# A helical minibinder against a GreA/GreB C-terminal domain

The target is a protein from an unclassified Asticcacaulis that contains a C-terminal domain of the kind found in the transcription elongation factors GreA and GreB. The site considered here combines helices, strands and their connecting loops, with a mixture of charged and nonpolar side chains.

Target sequence: MHTPAPLLLTPRDHHALEHLVRTGADQDDALARALARKLSQVRIVSPDTMPADIVTLDTRLAFEIDGLHVHERTLVLPQDYVPDGRCISVAALRGLALLGLKAGQSAAVSHGGRIERLRLMDVLYQPEAERHIPQPACGRAANDG

Starting binder, a 91-residue miniprotein: MSEIEKLFLEMFELYEELLNLDPKVEFDPYELDFLDHASFMAKVQKKQVKKNENKDLSEEEKKELIKEKKEKLKNLRKMLKKIIKKQKKKQ

The predicted pose of the binder on its target:
């Protein structure tokens, strides 16, 4: 039997997910159960030691669904979600499944009775890694709020 | 409520109606991520939304309703894309 891999979160991201659980109200849907399961596996890591190839909140990532087409999304909190095709919410089952994956890892998601396998192909921009490396096109440099 | 937020709620309502008619209905994979988010936001806002089931419909009537609602969902998605495009024209 294998021990599940820990979910590495910064203290800020951990706090944000706990708030998401509290504001989500019902505890009996698939998202609430998946959140609770992931939070039970959390290991807190400082932003300075977060591995650069781990999906954190506000990470720009590339992933495949069932080995098909590469999708590029920024993983965001629900309050930051914009429906422009560039974001995926952590409150979406796929978004939650991608959180904490390392490049090359896979996760399974159940949607409508179908099982999908997500494979993280690449971490294109991670806020923790970019704290000391400016990004010219997006991220903190564009609208640091 | 913003125009985008109103569209989210309309699409969420259609999504729920489609699942009530046929839990095995298929959606565009990109639409599922969007609709998961909309479902979460609706639950946070309302806490309890009671559904009115269409249990007196024949299988033929259900099939026609599913087709009609899927078409409406496609039109709402197109409208949402146009609104997002307008917001980006400032750039």
């Amino acid at each position: 039997m294998h021990t599940p891999a820990p979910l590495l979160l910064t203290p800020r991201d951990h706090h944000a997910l706990e708030h998401l659980v509290r504001t989500g109200a019902d505890q009996d849907d698939a998202l609430a159960r998946a959140l609770a399961r992931k939070l039970s596996q959390v290991r807190i890591v400082s932003p300075d030691t977060m591995p650069a190839d781990i999906v954190t909140l506000d990470t720009r990532l590339a992933f495949e669904i069932d080995g098909l087409h590469v999708h590029e999304r920024t993983l965001v909190l629900p309050q930051d979600y914009v429906p422009d095709g560039r974001c995926i919410s952590v409150a979406a089952l796929r978004g939650l499944a991608l959180l904490g994956l390392k490049a090359g890892q896979s996760a399974a998601v159940s949607h409508g009775g179908r099982i999908e396998r997500l494979r993280l192909m690449d971490v294109l921009y991670q806020p923790e890694a970019e704290r000391h490396i400016p990004q010219p096109a997006c991220g903190r440099a564009a609208n640091d709020g | 409520m913003s125009e985008i937020e109103k569209l989210f709620l309309e699409m969420f309502e259609l999504y729920e109606e489609l699942l009530n008619l046929d839990p095995k209905v298929e959606f565009d994979p990109y639409e599922l991520d969007f609709l998961d988010h909309a479902s979460f936001m609706a639950k946070v806002q309302k806490k309890q939304v009671k559904k009115n089931e269409n249990k007196d419909l024949s299988e033929e009537e259900k099939k026609e309703l599913i087709k009609e609602k899927k078409e409406k969902l496609k039109n709402l998605r197109k409208m949402l894309k146009k609104i997002i495009k307008k917001q980006k024209k400032k750039q």

All structures and outcomes below are computed predictions, and no binding was measured. Each variant is built on and compared with the parent sequence, the best design up to that point. The starting design has no reliably predicted placement on the target.

## The binder's second helix

Changing tyrosine 30 to aspartate leaves the ranking about where it was. A large aromatic side chain becomes a short acidic one, but neither sequence docks convincingly, so there are no contacts to compare. The parent sequence stays.

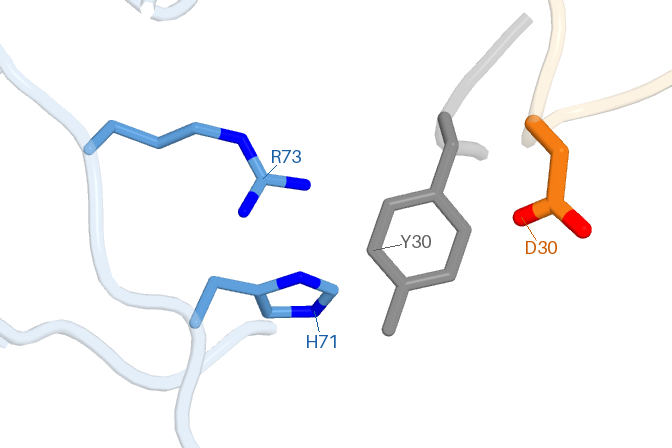
Tyrosine 30 to aspartate near target His71 and Arg73, with the old side chain gray, the new one orange and target residues blue. The close-ups each come from a single predicted structure, whose polar contacts are dashed; the text follows the consensus of the predictions, so the two can differ.

Aspartate 36 to arginine is inferior by the score. The substitution reverses a charge and lengthens the side chain. With the binder's position still uncertain, the decline cannot be traced to a target residue, and Asp36 is retained.

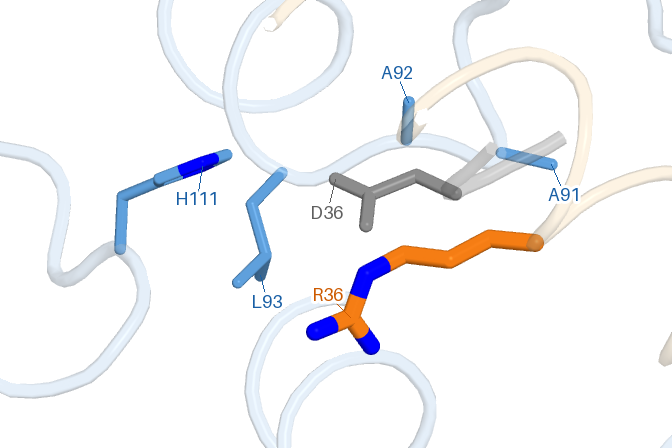
Aspartate 36 to arginine, with target Ala91, Ala92, Leu93 and His111.

The variant with lysine 43 to tryptophan ranks worse. Exchanging a flexible positive side chain for a bulky ring system produces no dependable docking, and so no structural explanation is available. Lys43 stays.

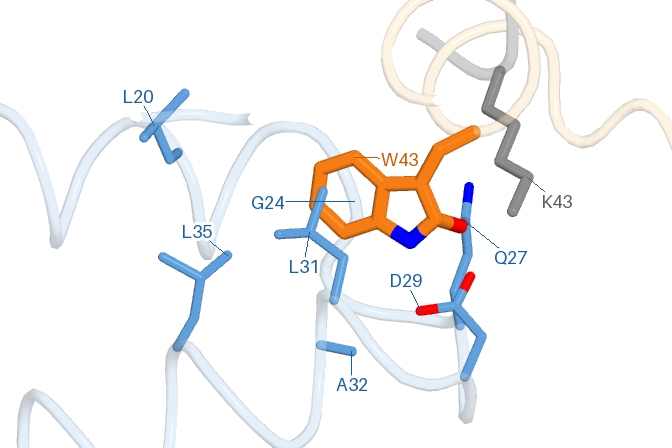
Lysine 43 to tryptophan, with target residues including Leu20, Asp29 and Leu31.

## The first and third helices

Lysine 6 to glutamate, in the first helix, is computed to be favorable and becomes the parent sequence. The model now places the binder on the target, although Glu6 itself makes no lasting contact. The effect may be indirect, through the binder's net charge or helix stability.

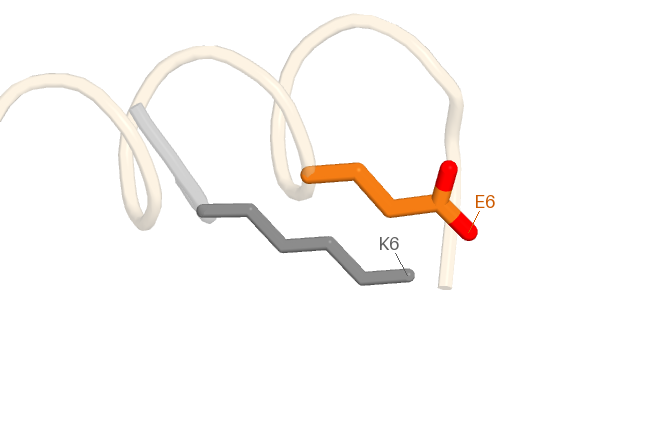
Lysine 6 to glutamate, with no target residue close enough to draw.

With asparagine 75 to glutamine, in the third helix, the design is superior by the score. Asn75 had no consistent partner, whereas Gln75, longer by a methylene, rests against target Pro83. Binder Tyr30 and Lys72 gain hydrogen bonds to the target backbone at Gly85 and Gln79 respectively, and binder Leu76 meets target Tyr81, while binder Leu80 leaves Pro83. The added reach plausibly helps seat this helix against the target loop. Gln75 is carried forward.

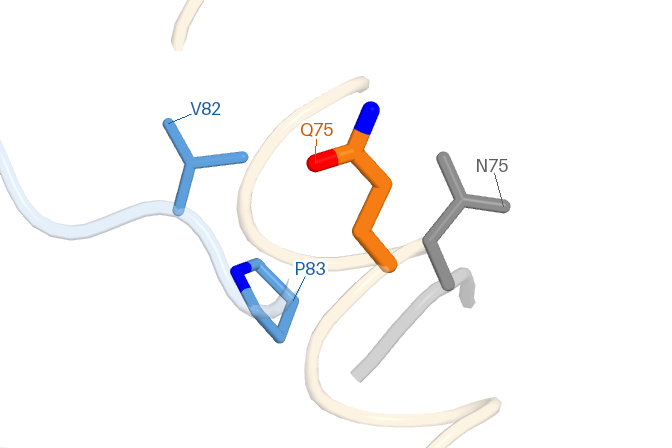
Asparagine 75 to glutamine beside target Val82 and Pro83, with the old binder laid onto the new pose.

The next variant pairs leucine 19 to lysine, in the first helix, with glutamine 87 to tyrosine, in the third, and ranks better. Neither position steadily touches the target before or after. Elsewhere, binder Lys72 settles against target Gln79 and binder Leu76 loses target Tyr81. These shifts do not clearly explain the gain, and both substitutions enter the parent sequence without individual credit.

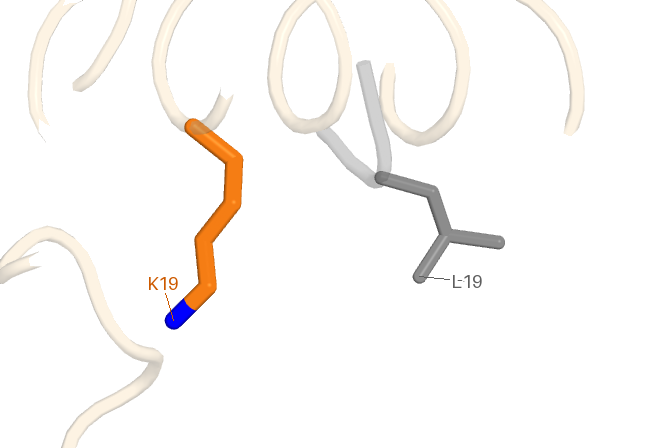
Leucine 19 to lysine, with the old binder laid onto the new pose and no target residue in drawing range.

## The second helix along the target's strands and loops

Tyrosine 30 to aspartate, tried on the current parent sequence, is computed to be unfavorable. Tyr30 lies against target Arg73, Pro83 and Gly85 and hydrogen bonds to Tyr81 and the backbone of Asp84 and Gly85. Aspartate trades all this for a salt bridge with Arg73, while binder Asp33 loses its own bridge to that arginine and binder Lys72 loses its packing against target Gln79. The new charge pair seems a poor substitute for a ring that both covers the loop and hydrogen bonds. The earlier neutral result may reflect a binder with no settled interface to lose. Tyr30 stays.

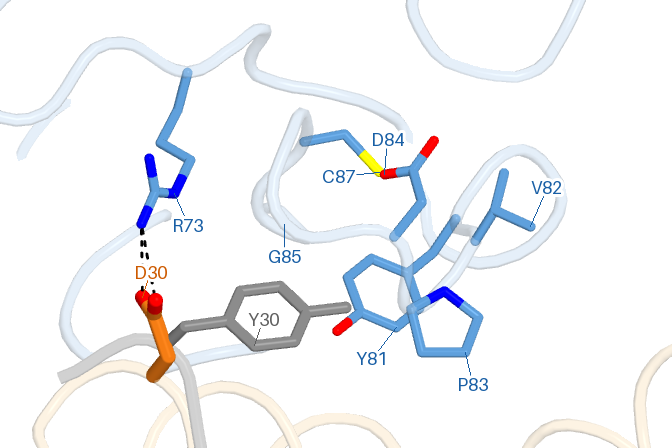
Tyrosine 30 to aspartate among target Arg73, Tyr81, Pro83, Asp84 and Gly85.

Combining tyrosine 30 to aspartate with valine 44 to alanine and glutamate 64 to lysine ranks far worse. The binder shifts, and Asp30 holds no target partner. Position 44 only grazes the target and position 64 stays clear. Binder Phe8 reaches target Tyr81 and Pro83, but binder Pro29, Asp33 and Lys47 lose their links to target His71, Arg73 and Arg22 respectively. Removing the tyrosine probably contributes, though the other substitutions may deepen the decline. None is kept.

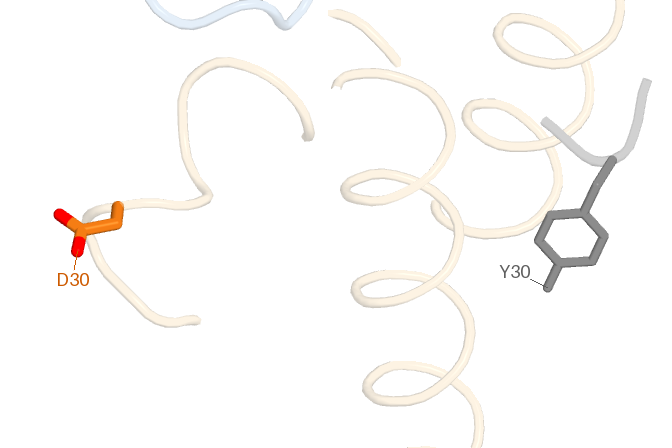
Tyrosine 30 to aspartate, with the old binder laid onto the new pose and no target residue near enough to show.

Leucine 32 to phenylalanine is far inferior by the score. Both side chains lean on target His111, but with phenylalanine the binder moves: its Pro29 leaves target Ile65 and His71, and its Tyr30 leaves target Arg73. A new contact from binder Phe8 to target Tyr81 does not compensate. The rigid ring may be too bulky for the original seating, and the variant is dropped.

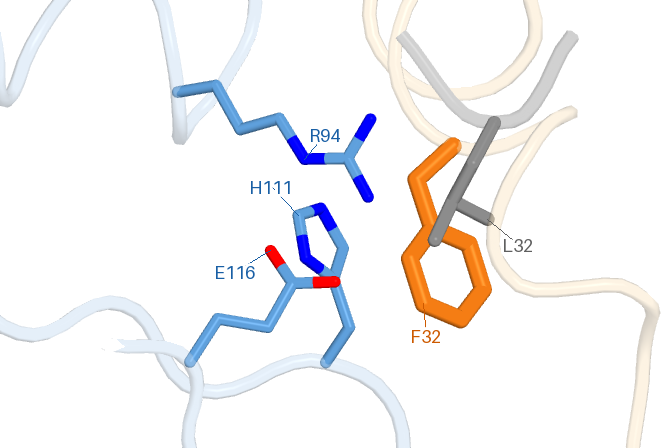
Leucine 32 to phenylalanine, with target Arg94, His111 and Glu116.

Together, glutamate 26 to arginine, leucine 32 to lysine and aspartate 36 to proline are computed to be strongly unfavorable. The binder no longer docks reliably. Glu26, in a loop, had no stable contact, but Leu32 touched target His111, and Asp36 lay against target Ala92 while hydrogen bonding to His111 and the Leu93 backbone. Proline cannot make those bonds and may distort the helix, while the added positive charge could repel target Arg94. The causes cannot be separated, and the parent sequence stands.

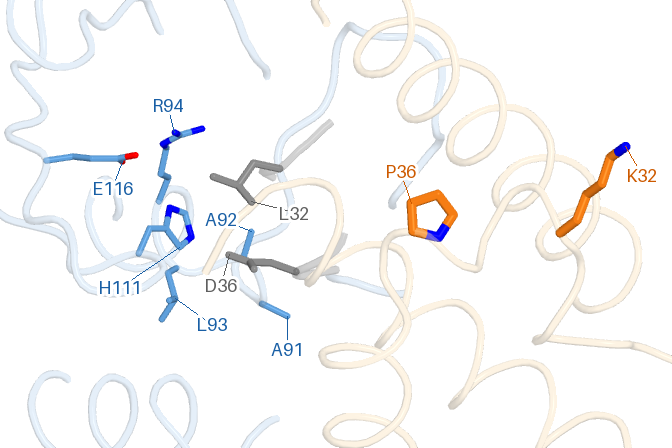
Aspartate 36 to proline and leucine 32 to lysine near target Ala92, Leu93, Arg94 and His111, with the variant laid onto the earlier pose.

A variant carrying leucine 32 to proline, aspartate 36 to serine and methionine 41 to isoleucine ranks much worse and is discarded. No dependable placement remains, so the contacts of Leu32 and Asp36 around target His111 can no longer be assigned, nor can Met41's glancing touch on target Pro78. Proline may disrupt the helix, and serine may be too short to replace aspartate's hydrogen bonds, but neither is tested alone.

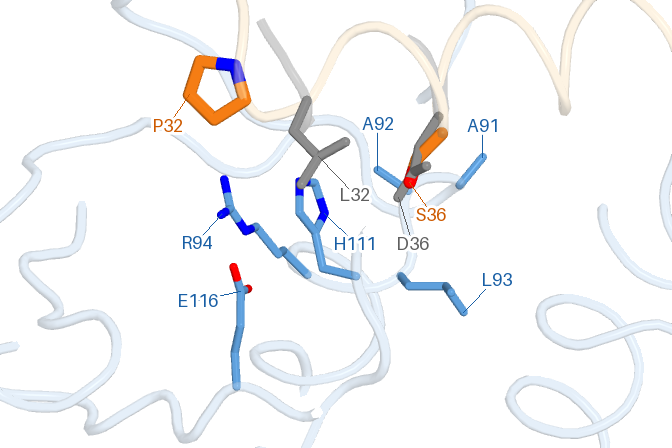
Aspartate 36 to serine and leucine 32 to proline, with target Ala92, Leu93, Arg94 and His111.

## The two ends of the second helix

Phenylalanine 40 to glutamine is about neutral by the score. The ring covers target Leu20, Gly24, Leu31, Pro78 and Ala91, of which glutamine keeps only Leu31 and Ala91. Meanwhile binder Lys43 comes against target Ala25, and binder Lys47 exchanges packing on target Thr23 for a hydrogen bond to the Gly24 backbone. These adjustments may offset the lost nonpolar surface. Phe40 remains in the parent sequence.

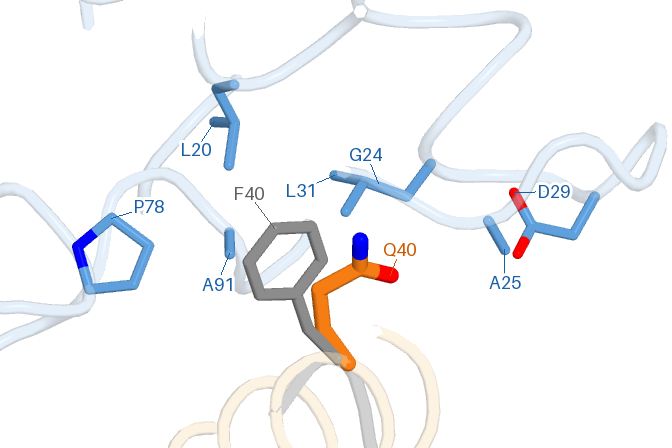
Phenylalanine 40 to glutamine among target Leu20, Gly24, Leu31, Pro78 and Ala91.

Aspartate 33 to glutamate with lysine 43 to glutamine is computed to be unfavorable. Glu33 preserves the salt bridges to target Arg73 and Arg94 and the packing against Ile88 and Arg94. Neutral Gln43 gives up the salt bridge to target Asp29 and merely brushes that region, and binder Lys72 stops packing against target Gln79. The missing charge pair is a plausible cause, although the longer acid could also carry a cost. Neither substitution is kept.

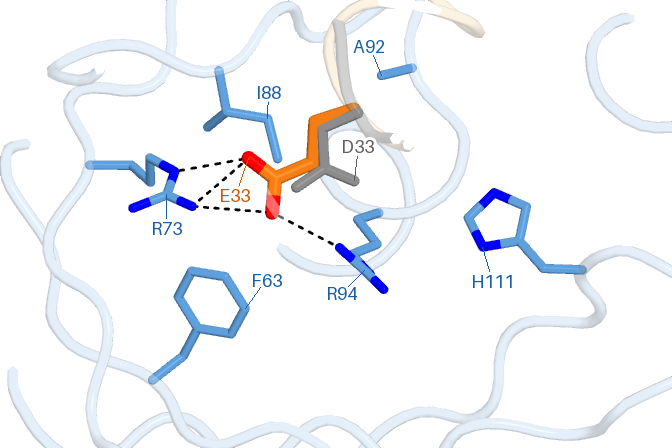
Aspartate 33 to glutamate, with target residues including Arg73, Ile88 and Arg94.

Proline 29 to arginine ranks level with the parent sequence, which is retained. Arginine keeps the contact with target Ile65 and the hydrogen bond from the binder backbone to Arg94, but loses His71 and brings like charge close to Arg94. Binder Tyr30 and Asp33 disengage from target Arg73, and Tyr30 loses its bond to target Gly85, while binder Leu76 gains target Tyr81 and Pro83. The contacts do not fully explain why this costs so little.

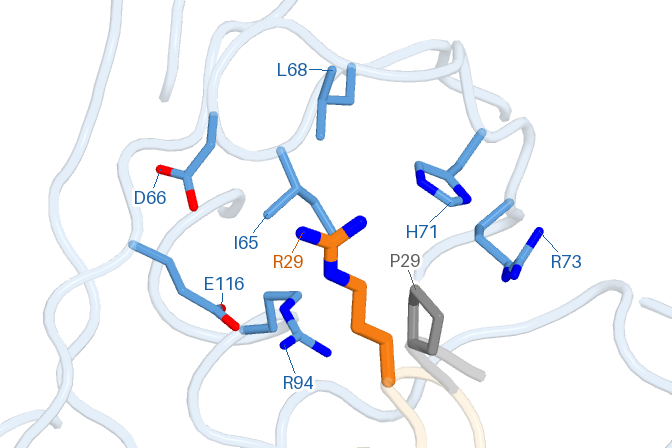
Proline 29 to arginine, with target residues including Ile65, His71, Arg73 and Arg94.

Alanine 42 to isoleucine plus valine 44 to alanine is superior by the score, and both are carried forward. Position 42 has no persistent target contact, and position 44 skims target Thr23 and Gly24 with either side chain. The interface offers no explanation. Alanine's preference for helices might help, but the pair is only assessed together.

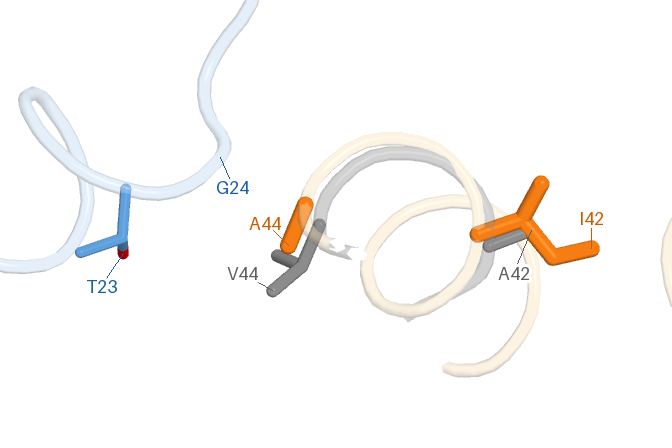
Valine 44 to alanine and alanine 42 to isoleucine, with target Thr23 and Gly24.

## The interface and its surroundings

Glutamate 3 to lysine, valine 25 to isoleucine and leucine 32 to aspartate jointly rank better, giving a new parent sequence. Position 3, in the first helix, and position 25, in a loop, make no steady target contact. Leu32 by now only grazes target Arg94 and His111, whereas Asp32 forms a salt bridge with the arginine and sits against the histidine. A small acid appears well suited to this basic patch, though its contribution is not isolated.

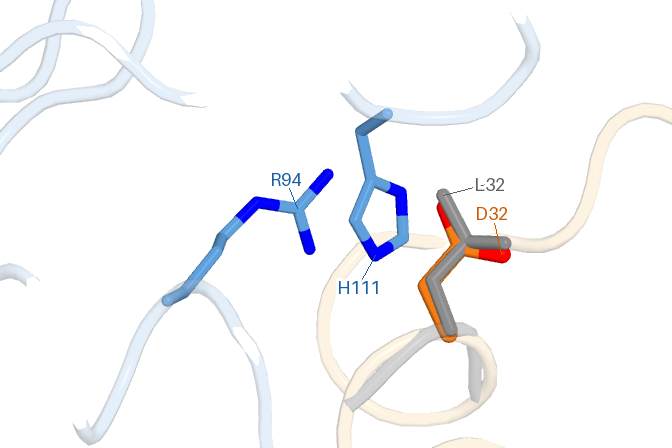
Leucine 32 to aspartate beside target Arg94 and His111.

Glutamate 64 to lysine and leucine 80 to valine, both in the third helix, are inferior by the score and are not adopted. Neither position holds a target contact in either design, yet binder Leu76 loses its packing on target Tyr81 and Pro83. A subtle change in how this helix sits is possible, but cannot be assigned to one substitution.

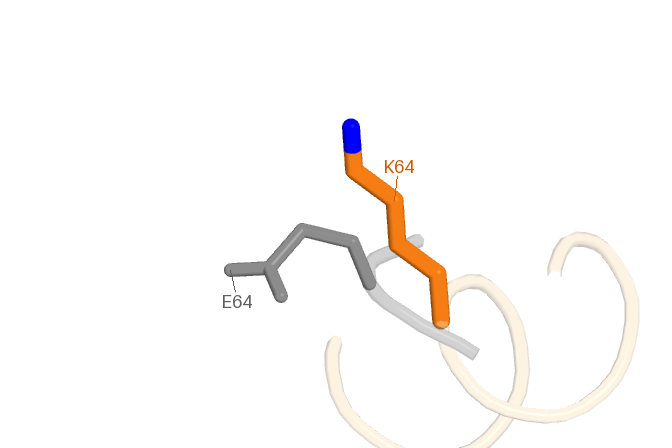
Glutamate 64 to lysine, with no target residue close enough to draw.

Phenylalanine 34 to histidine is computed to be highly unfavorable. Phe34, in the second helix, nestles against target Tyr81 and Pro83, and with histidine the model cannot place the binder with confidence. Since this is the only change, it suggests that the patch needs a nonpolar partner, which the smaller, polar imidazole does not supply. Phe34 stays.

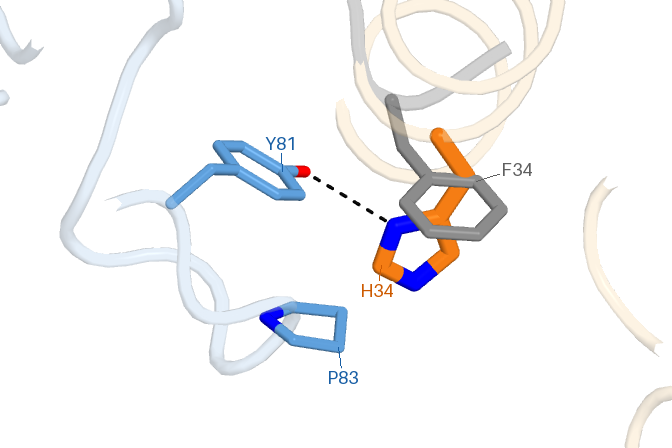
Phenylalanine 34 to histidine beside target Tyr81 and Pro83.

Alanine 44 to proline, with lysine 55 to glutamine in a loop, ranks far worse. Ala44 lightly touched target Thr23, whereas Pro44 meets target Asp26 in a shifted complex. Position 55 remains uninvolved. Binder Leu80 and Lys81 reach target Pro83 and Asp84, but binder Tyr30, Lys43 and Lys72 lose their polar links to target Tyr81, Asp29 and Gln79 respectively. A proline kink in the second helix is a likely, unconfirmed cause. The variant is rejected.

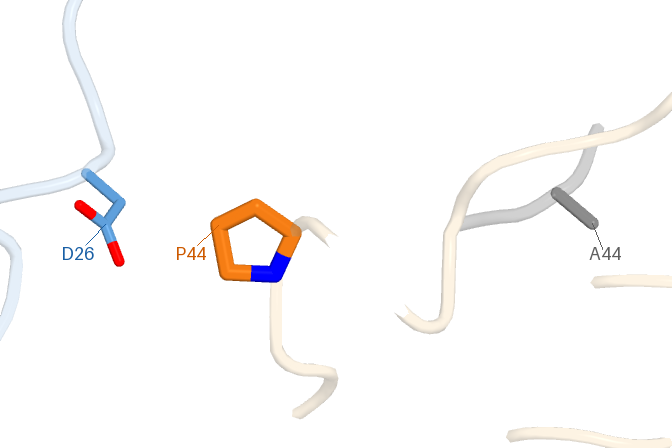
Alanine 44 to proline near target Asp26, with the old binder laid onto the new pose.

## The complex as a whole

The best design is the parent sequence formed when Lys3, Ile25 and Asp32 were introduced. It also carries Glu6, Lys19, Ile42, Ala44, Gln75 and Tyr87. It ranks far better than the start and has a confidently predicted interface.

Final sequence: MSKIEELFLEMFELYEELKNLDPKIEFDPYEDDFLDHASFMIKAQKKQVKKNENKDLSEEEKKELIKEKKEKLKQLRKMLKKIIKKYKKKQ

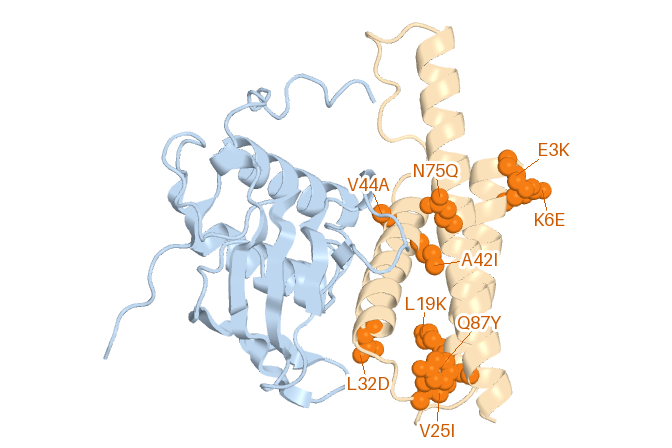
The final complex, with the target pale blue, the binder pale orange and side chains that differ from the start as orange spheres.

The predictions favor an intact second helix carrying most of the interface. Against the target's Tyr81 to Gly85 loop, they favor a hydrogen-bonding aromatic at binder position 30 and a nonpolar ring at 34. Binder Gln75, Leu76 and Met79 help cover target Pro83 from the third helix, and binder Lys72 bonds to the target backbone at Gln79.

The modelled charges are complementary. Binder Asp32 and Asp33 both pair with target Arg94, Asp33 also with Arg73, and Asp36 hydrogen bonds to target His111 and the Leu93 backbone. Farther along, binder Lys43 and Lys47 meet target Asp29 and Asp26. Between these groups, binder His37 hydrogen bonds to target Ser89, though it and Lys47 were never varied. Positions 29 and 40 look more tolerant despite their contacts.

The predictions argue against aspartate at 30, histidine at 34 and a bulky ring at 32. Less directly, they discourage removing the acid at 36 or the positive charge at 43, and inserting proline within the second helix.